# Changing a minibinder against a Streptomyces DUF5753 protein

This site on a DUF5753 domain-containing protein from Streptomyces poses a mixed chemical problem. Its strands offer backbone groups that need precisely placed hydrogen-bond partners, while the surrounding surface sets hydrophobic patches beside charged side chains. A binder has to accommodate all of these within one fold.

Every structure and outcome here comes from computation, and none from experiment.

Target sequence: MRVLVRVRVKLHVILGEAALRYPVGGAEVMREQYARIEELSDRGHIIIQVLPFRRSYRSTNDFAILDFGNELPPRVQADSPWGSVSTSDKPREVDRFKRRFDAMAASALPPEDTPDFLHRLEREL

Starting binder: MTAEEARRLLAEDAAFLLAARRRRGVSVHIAPDASDDDDHDVEDVAEVLRALRRFLRGEPDREAN

Structure prediction before any mutation:
Amino acid sequence: MRVLVRVRVKLHVILGEAALRYPVGGAEVMREQYARIEELSDRGHIIIQVLPFRRSYRSTNDFAILDFGNELPPRVQADSPWGSVSTSDKPREVDRFKRRFDAMAASALPPEDTPDFLHRLEREL
Amino acid sequence: MTAEEARRLLAEDAAFLLAARRRRGVSVHIAPDASDDDDHDVEDVAEVLRALRRFLRGEPDREAN
């Protein structure tokens, strides 16, 4: 039996304003969901940024970059036109998505502004 | 948990997040954490990914139990 090594990761999330505004229930449901996102954003290894309409970065697909450092090659998962998630670990493709993510993060509001943005959306309910 | 197991678990939750088609506009980067903190848990990241998926699907955040 092998001793398990604790894997240490952090999560960086960029949420578009459109995703935050889409009504998925009544006002009380939306209020609860905004409060939950704010709560999650307070965790030390979790970064949540909002990309508001005014600062839109053009992106046609959502994606996830999975990078576990030197232990595994990094991998990207993205939506496909066929409704499934496609995956690539080709270095050039992963690097392209990393650069896109970095550009989106630079254009988004600073992470410390996320709570105020969510509070403004909540007041608009 | 090995790095391979952690990636498999988080990749599954990330894929479910991306497949939440009612809302678009989420991108995520899971990266190694070089901080001194001892107790960053893959499970914390998985919990956040699942919470975001529930948000994108319009499901109640209240996890019964």

The 65-residue binder lays its single strand between two target strands and hydrogen-bonds to both. Its two helices cover neighbouring surfaces. Each candidate is built from the best design so far and compared with it, and its changes carry forward only if it comes out ahead.

1. A31→E changes a binder strand residue that pairs with the backbone of target K10 and rests against that lysine. Predicted affinity is about the same. The glutamate keeps both interactions but forms no salt bridge, a reminder that neighbouring opposite charges need not pair. A31 stays.

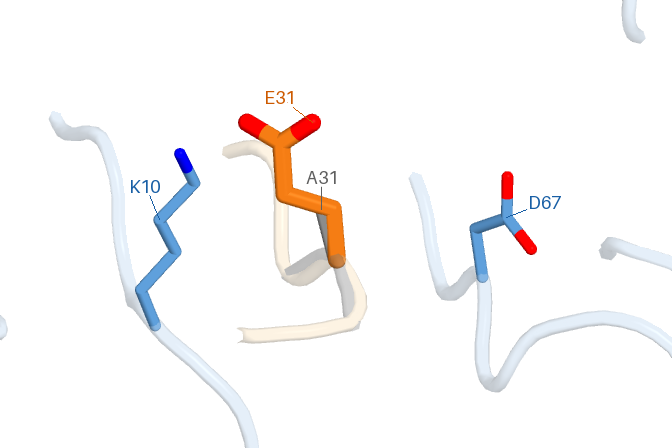
A31→E is shown with target K10 and D67, with the old side chain gray, the new one orange and target residues blue. Only one of the repeated predictions is pictured each time, with dashes for its possible hydrogen bonds; the text follows the consensus of the predictions, so the two can differ.

2. S27→T adds a methyl group to a strand serine that pairs with the backbone of target I14 and touches target F63 and F101. The prediction puts this candidate level with the start. Threonine preserves those contacts and also reaches target M104, so there appears to be room for the methyl but little reward.

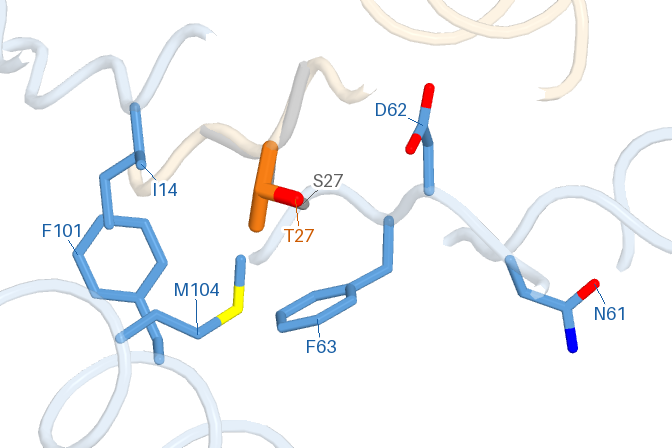
S27→T is shown among target I14, F63, F101 and M104.

3. T2→Y/V26→K/D37→G alters two loop residues and one in the strand. T2 grazes target V7, V26 lies against target L15 and hydrogen-bonds through its backbone to target D62, and D37 has no steady partner. Predicted affinity hardly moves. Y2 meets target V5, the G37 backbone bonds to target R8, and K26 trades the leucine contact for a salt bridge with target D62. Gains and losses may cancel, though the individual effects cannot be separated.

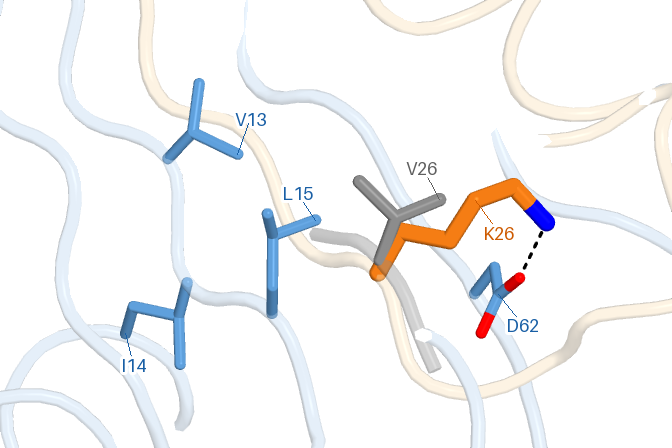
V26→K is shown with target V13, I14, L15 and D62.

4. F55→L shrinks a second-helix residue whose ring sits against target A19, L20, Q33 and I37. The candidate comes out about even in the prediction. Leucine touches target Q33, Y34 and I37, and binder L52 picks up target L15, suggesting that this patch can accept either hydrophobic shape. F55 is retained.

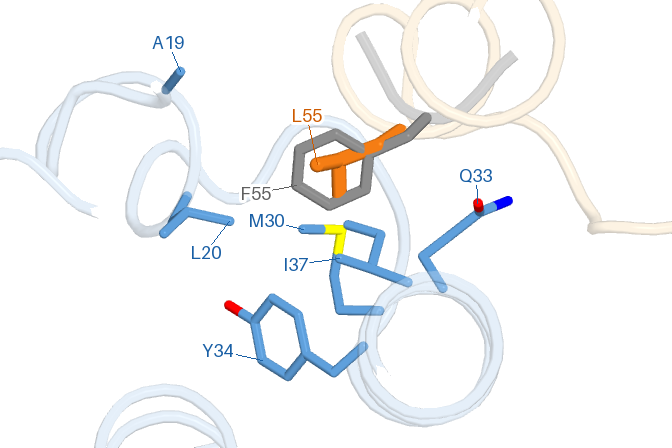
F55→L is shown among target A19, L20, Q33, Y34 and I37.

5. G25→R/I30→Q/D33→N changes the strand and its flanking loops. G25 makes backbone hydrogen bonds to target G16 and D62. I30 nestles against target V9, L11 and L66 while pairing with target I65 and D67, and D33 pairs with target R8 and touches target V9 and K10. Predicted affinity falls sharply, and the binder can no longer be placed reliably. Arginine may not fit where glycine sat, or glutamine may be too polar for its hydrophobic neighbours, but no single change can be blamed.

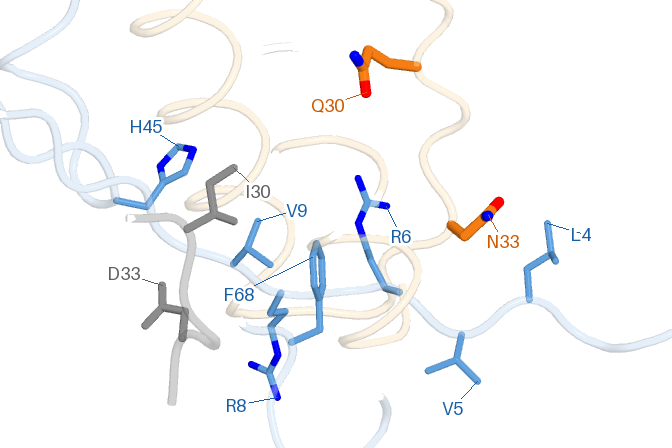
I30→Q and D33→N are laid onto the earlier design's pose, near target R8, V9, H45 and F68.

6. E4→D shortens a first-helix side chain that leans on target L72. Predicted affinity holds steady. Aspartate only brushes the leucine, which suggests that the original contact contributes little. The start remains the best design so far.

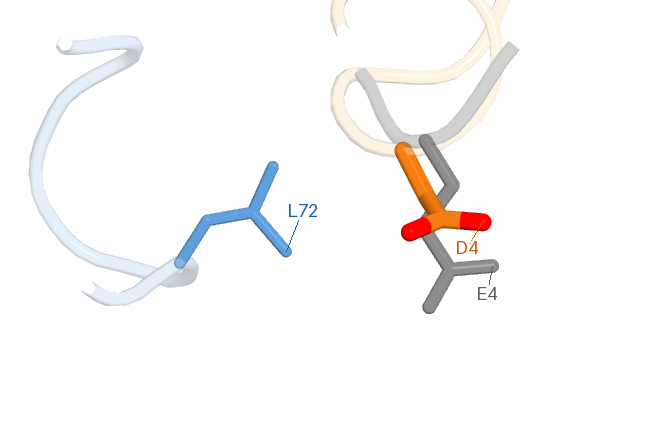
E4→D is shown beside target L72.

7. D44→S replaces a second-helix aspartate that rests against target H45. Predicted affinity rises. Serine hydrogen-bonds to that histidine, binder H40 gains backbone pairing with target V9, and binder D36 forms a salt bridge with target R8. A small hydroxyl side chain probably fits here better than a carboxylate and may let the preceding loop settle. S44 is carried forward.

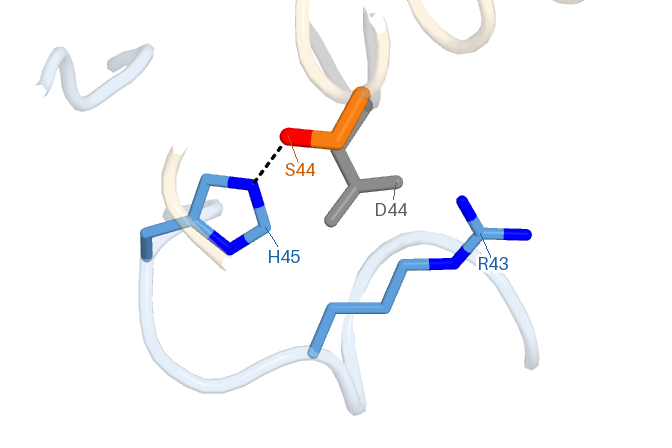
D44→S is shown with target R43 and H45.

8. A6→G/D33→E/S44→I changes the first-helix alanine touching target V7 and F68, the loop aspartate lying along target R8, V9 and K10, and the serine bonded to target H45. This candidate comes out behind in the prediction. G6 and I44 make only glancing contacts, E33 exchanges target K10 for H45, and binder H40 loses its backbone pairing. Losing the serine's hydrogen bond could explain this, as could a helix loosened by glycine. The changes are dropped.

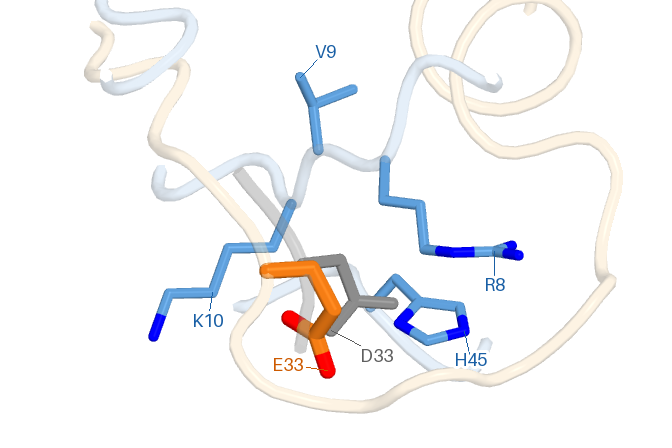
D33→E is shown with target R8, V9, K10 and H45.

9. A15→R lengthens a first-helix residue that, in the best design so far, only skims target Q77 and V85. There is no appreciable shift in predicted affinity. Arginine lies against target V85 without finding a charged partner, so its extra reach seems to add little. A15 stays.

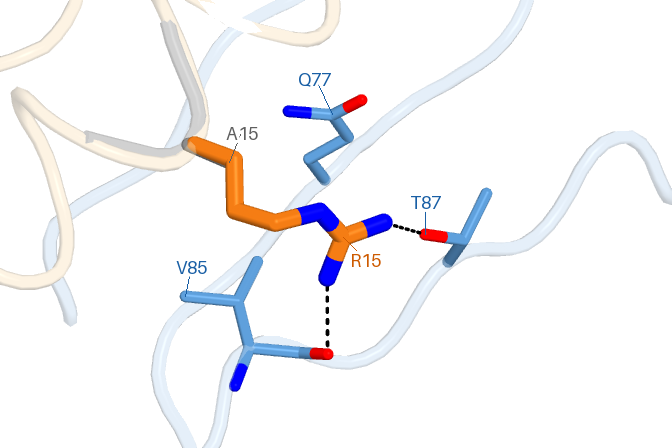
A15→R is shown near target Q77, V85 and T87.

10. A14→R/R21→K/V45→I involves both helices and a loop. A14 lightly touches target A64 and Q77, R21 forms salt bridges with target D62 and D79, and V45 sits on target V9 and L11. Predicted affinity falls steeply. R14 bonds to the backbone of target V85 and I45 adds contacts with target K10 and H45, but K21 makes neither salt bridge, and the early part of the first helix sheds contacts. The lost bridges or a displaced helix may outweigh the additions, and none of the changes is kept.

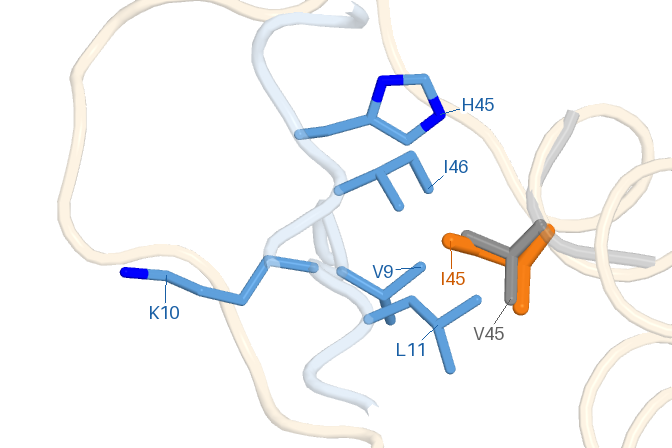
V45→I is shown among target V9, K10, L11, H45 and I46.

11. D61→A removes a charge from the binder's tail, where the aspartate now has no lasting target contact. The two designs are roughly tied in the prediction. Alanine settles against target E32, Q33 and R36, but this packing is apparently too little to matter alone. The D44→S design remains the best so far.

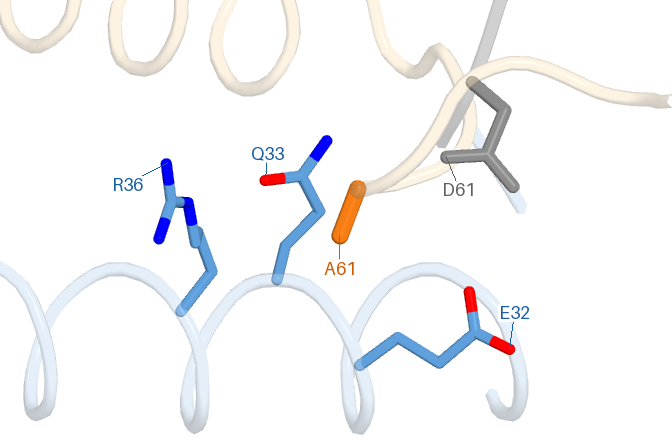
D61→A is shown with target E32, Q33 and R36, with the old binder laid onto the new pose.

12. R7→Q/R24→L/D61→A combines that tail change with the replacement of two arginines. R7, in the first helix, touches target F68, L72 and the similarly charged R75, and bonds to the backbone of target P73. Loop residue R24 grazes target A19, D62 and D79. Predicted affinity rises substantially. Q7 keeps the packing while giving up both the hydrogen bond and the like-charge pairing, L24 rests on target A19, and A61 again meets target E32, Q33 and R36. Relieved repulsion and new hydrophobic contact are plausible causes. Since D61→A alone makes no difference, the gain probably needs at least one arginine replacement. All three changes carry forward.

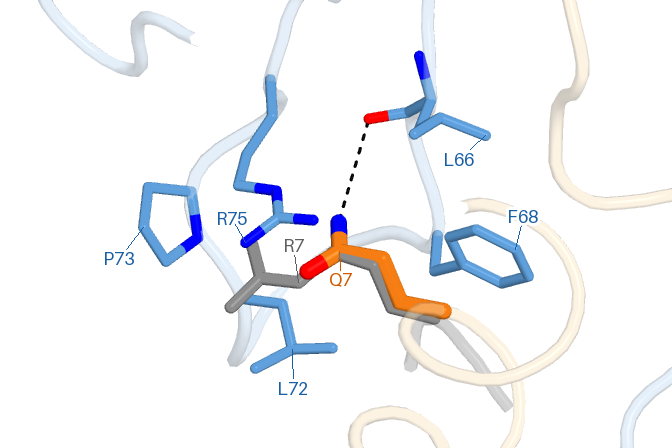
R7→Q is shown with target F68, L72, P73 and R75.

13. A6→F puts an aromatic ring in place of the methyl group touching target V7 and F68. The candidate comes out far behind in the prediction. Phenylalanine keeps only the valine contact, and the distant binder residues R21 and F55 also lose some of theirs. The ring may be too large for this spot and shift the binder's seating. A6 stays.

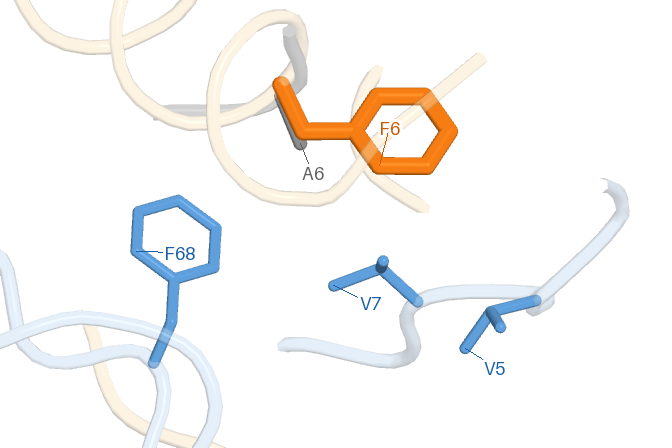
A6→F is shown with target V5, V7 and F68.

14. P32→K replaces the proline at the end of the binder strand, which lies against target D67 and F68. Predicted affinity falls by a wide margin. Yet lysine gains backbone pairing with target D67 and a salt bridge with target E71, so the local contacts do not explain the result. Binder V26 loses its pairing with target F63, and proline's rigidity may help hold the whole strand in place. P32 is retained.

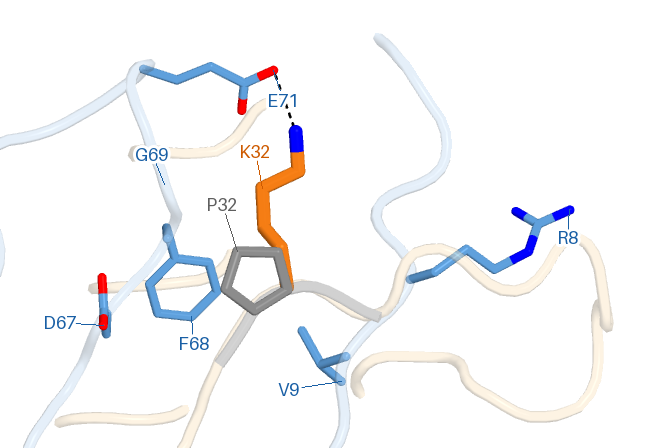
P32→K is shown near target D67, F68, G69 and E71.

15. R21→H/D36→Q/V48→W changes two loops and the second helix. R21 now bonds to the backbone of target Y22 and touches target V24, D36 brushes target R8, and V48 fits against target L11, L40 and I46. The prediction places this candidate far behind. H21 moves to target G83, Q36 remains peripheral, and binder R22 loses a salt bridge with target D79. W48 adds contacts with target V13 and I48 and a hydrogen bond to target S41. Its bulk may strain the fit, or the rearranged loop may be responsible. The changes are discarded.

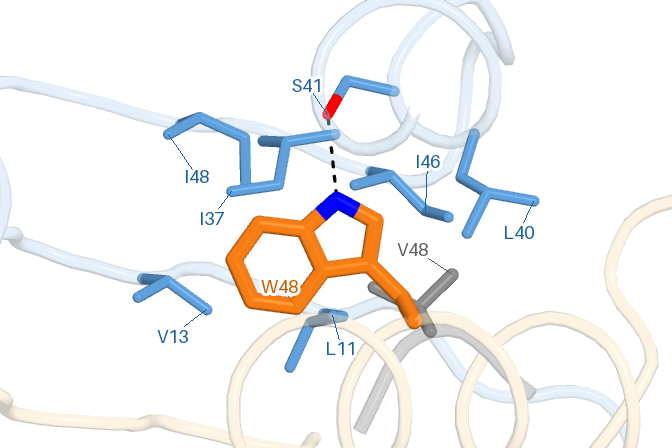
V48→W is shown among target L11, V13, L40, S41, I46 and I48.

16. E4→W/A6→I/L18→V alters the first helix, where E4 touches target L72, A6 meets target V7 and F68, and L18 spans target D62, F63, Q77 and V85. A large fall in predicted affinity follows. W4 and I6 keep the same partners, but V18 no longer reaches target Q77 or V85. That lost reach may matter, as may crowding at position 6 or the poorer helix-forming tendency of β-branched residues. These changes are not kept.

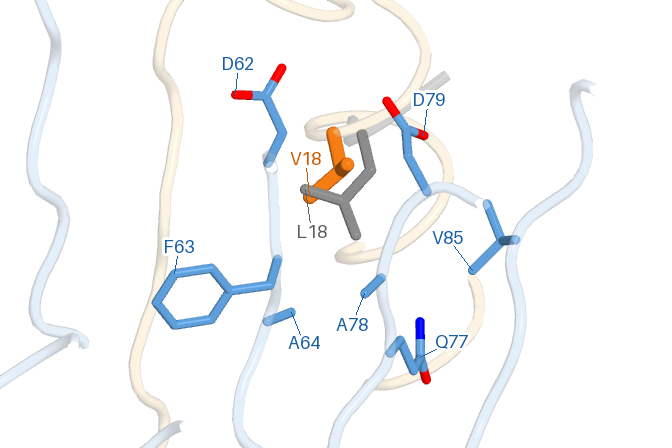
L18→V is shown with target D62, F63, Q77 and V85.

The best design overall is candidate 12, which carries R7→Q/R24→L/D44→S/D61→A. It comes out far ahead of the start in the prediction, with a confidently modelled interface.

Final binder: MTAEEAQRLLAEDAAFLLAARRRLGVSVHIAPDASDDDDHDVESVAEVLRALRRFLRGEPAREAN

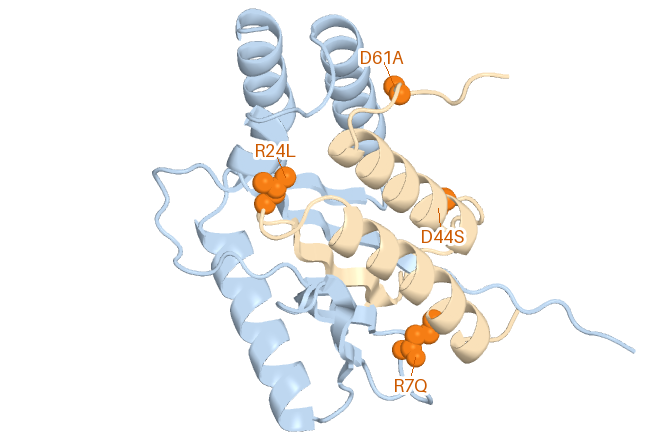
The whole final complex is shown with the target pale blue, the binder pale orange and the side chains that differ from the start as orange spheres.

The predictions favor a binder whose residues 25 to 33 pair with target backbone on both sides, with hydrophobic V28 and I30 and a proline at 32. Around this core they favor a small alanine at 6, a leucine at 18 that reaches target V85, and moderately sized hydrophobic residues at 45, 48 and 52. Binder position 55 accepts phenylalanine or leucine. The clearest single preference is for serine over aspartate at 44, beside target H45. Neutral Q7 near target R75, hydrophobic L24 and small A61 are favored as a set.

The predictions argue against a large ring at binder position 6 and lysine at 32. Less certainly, because these changes come in groups, they discourage replacing G25 or R21, making position 30 polar, shortening L18 or enlarging V48. New contacts alone are a poor guide on this target, since several candidates gain them while predicted affinity stays level or falls.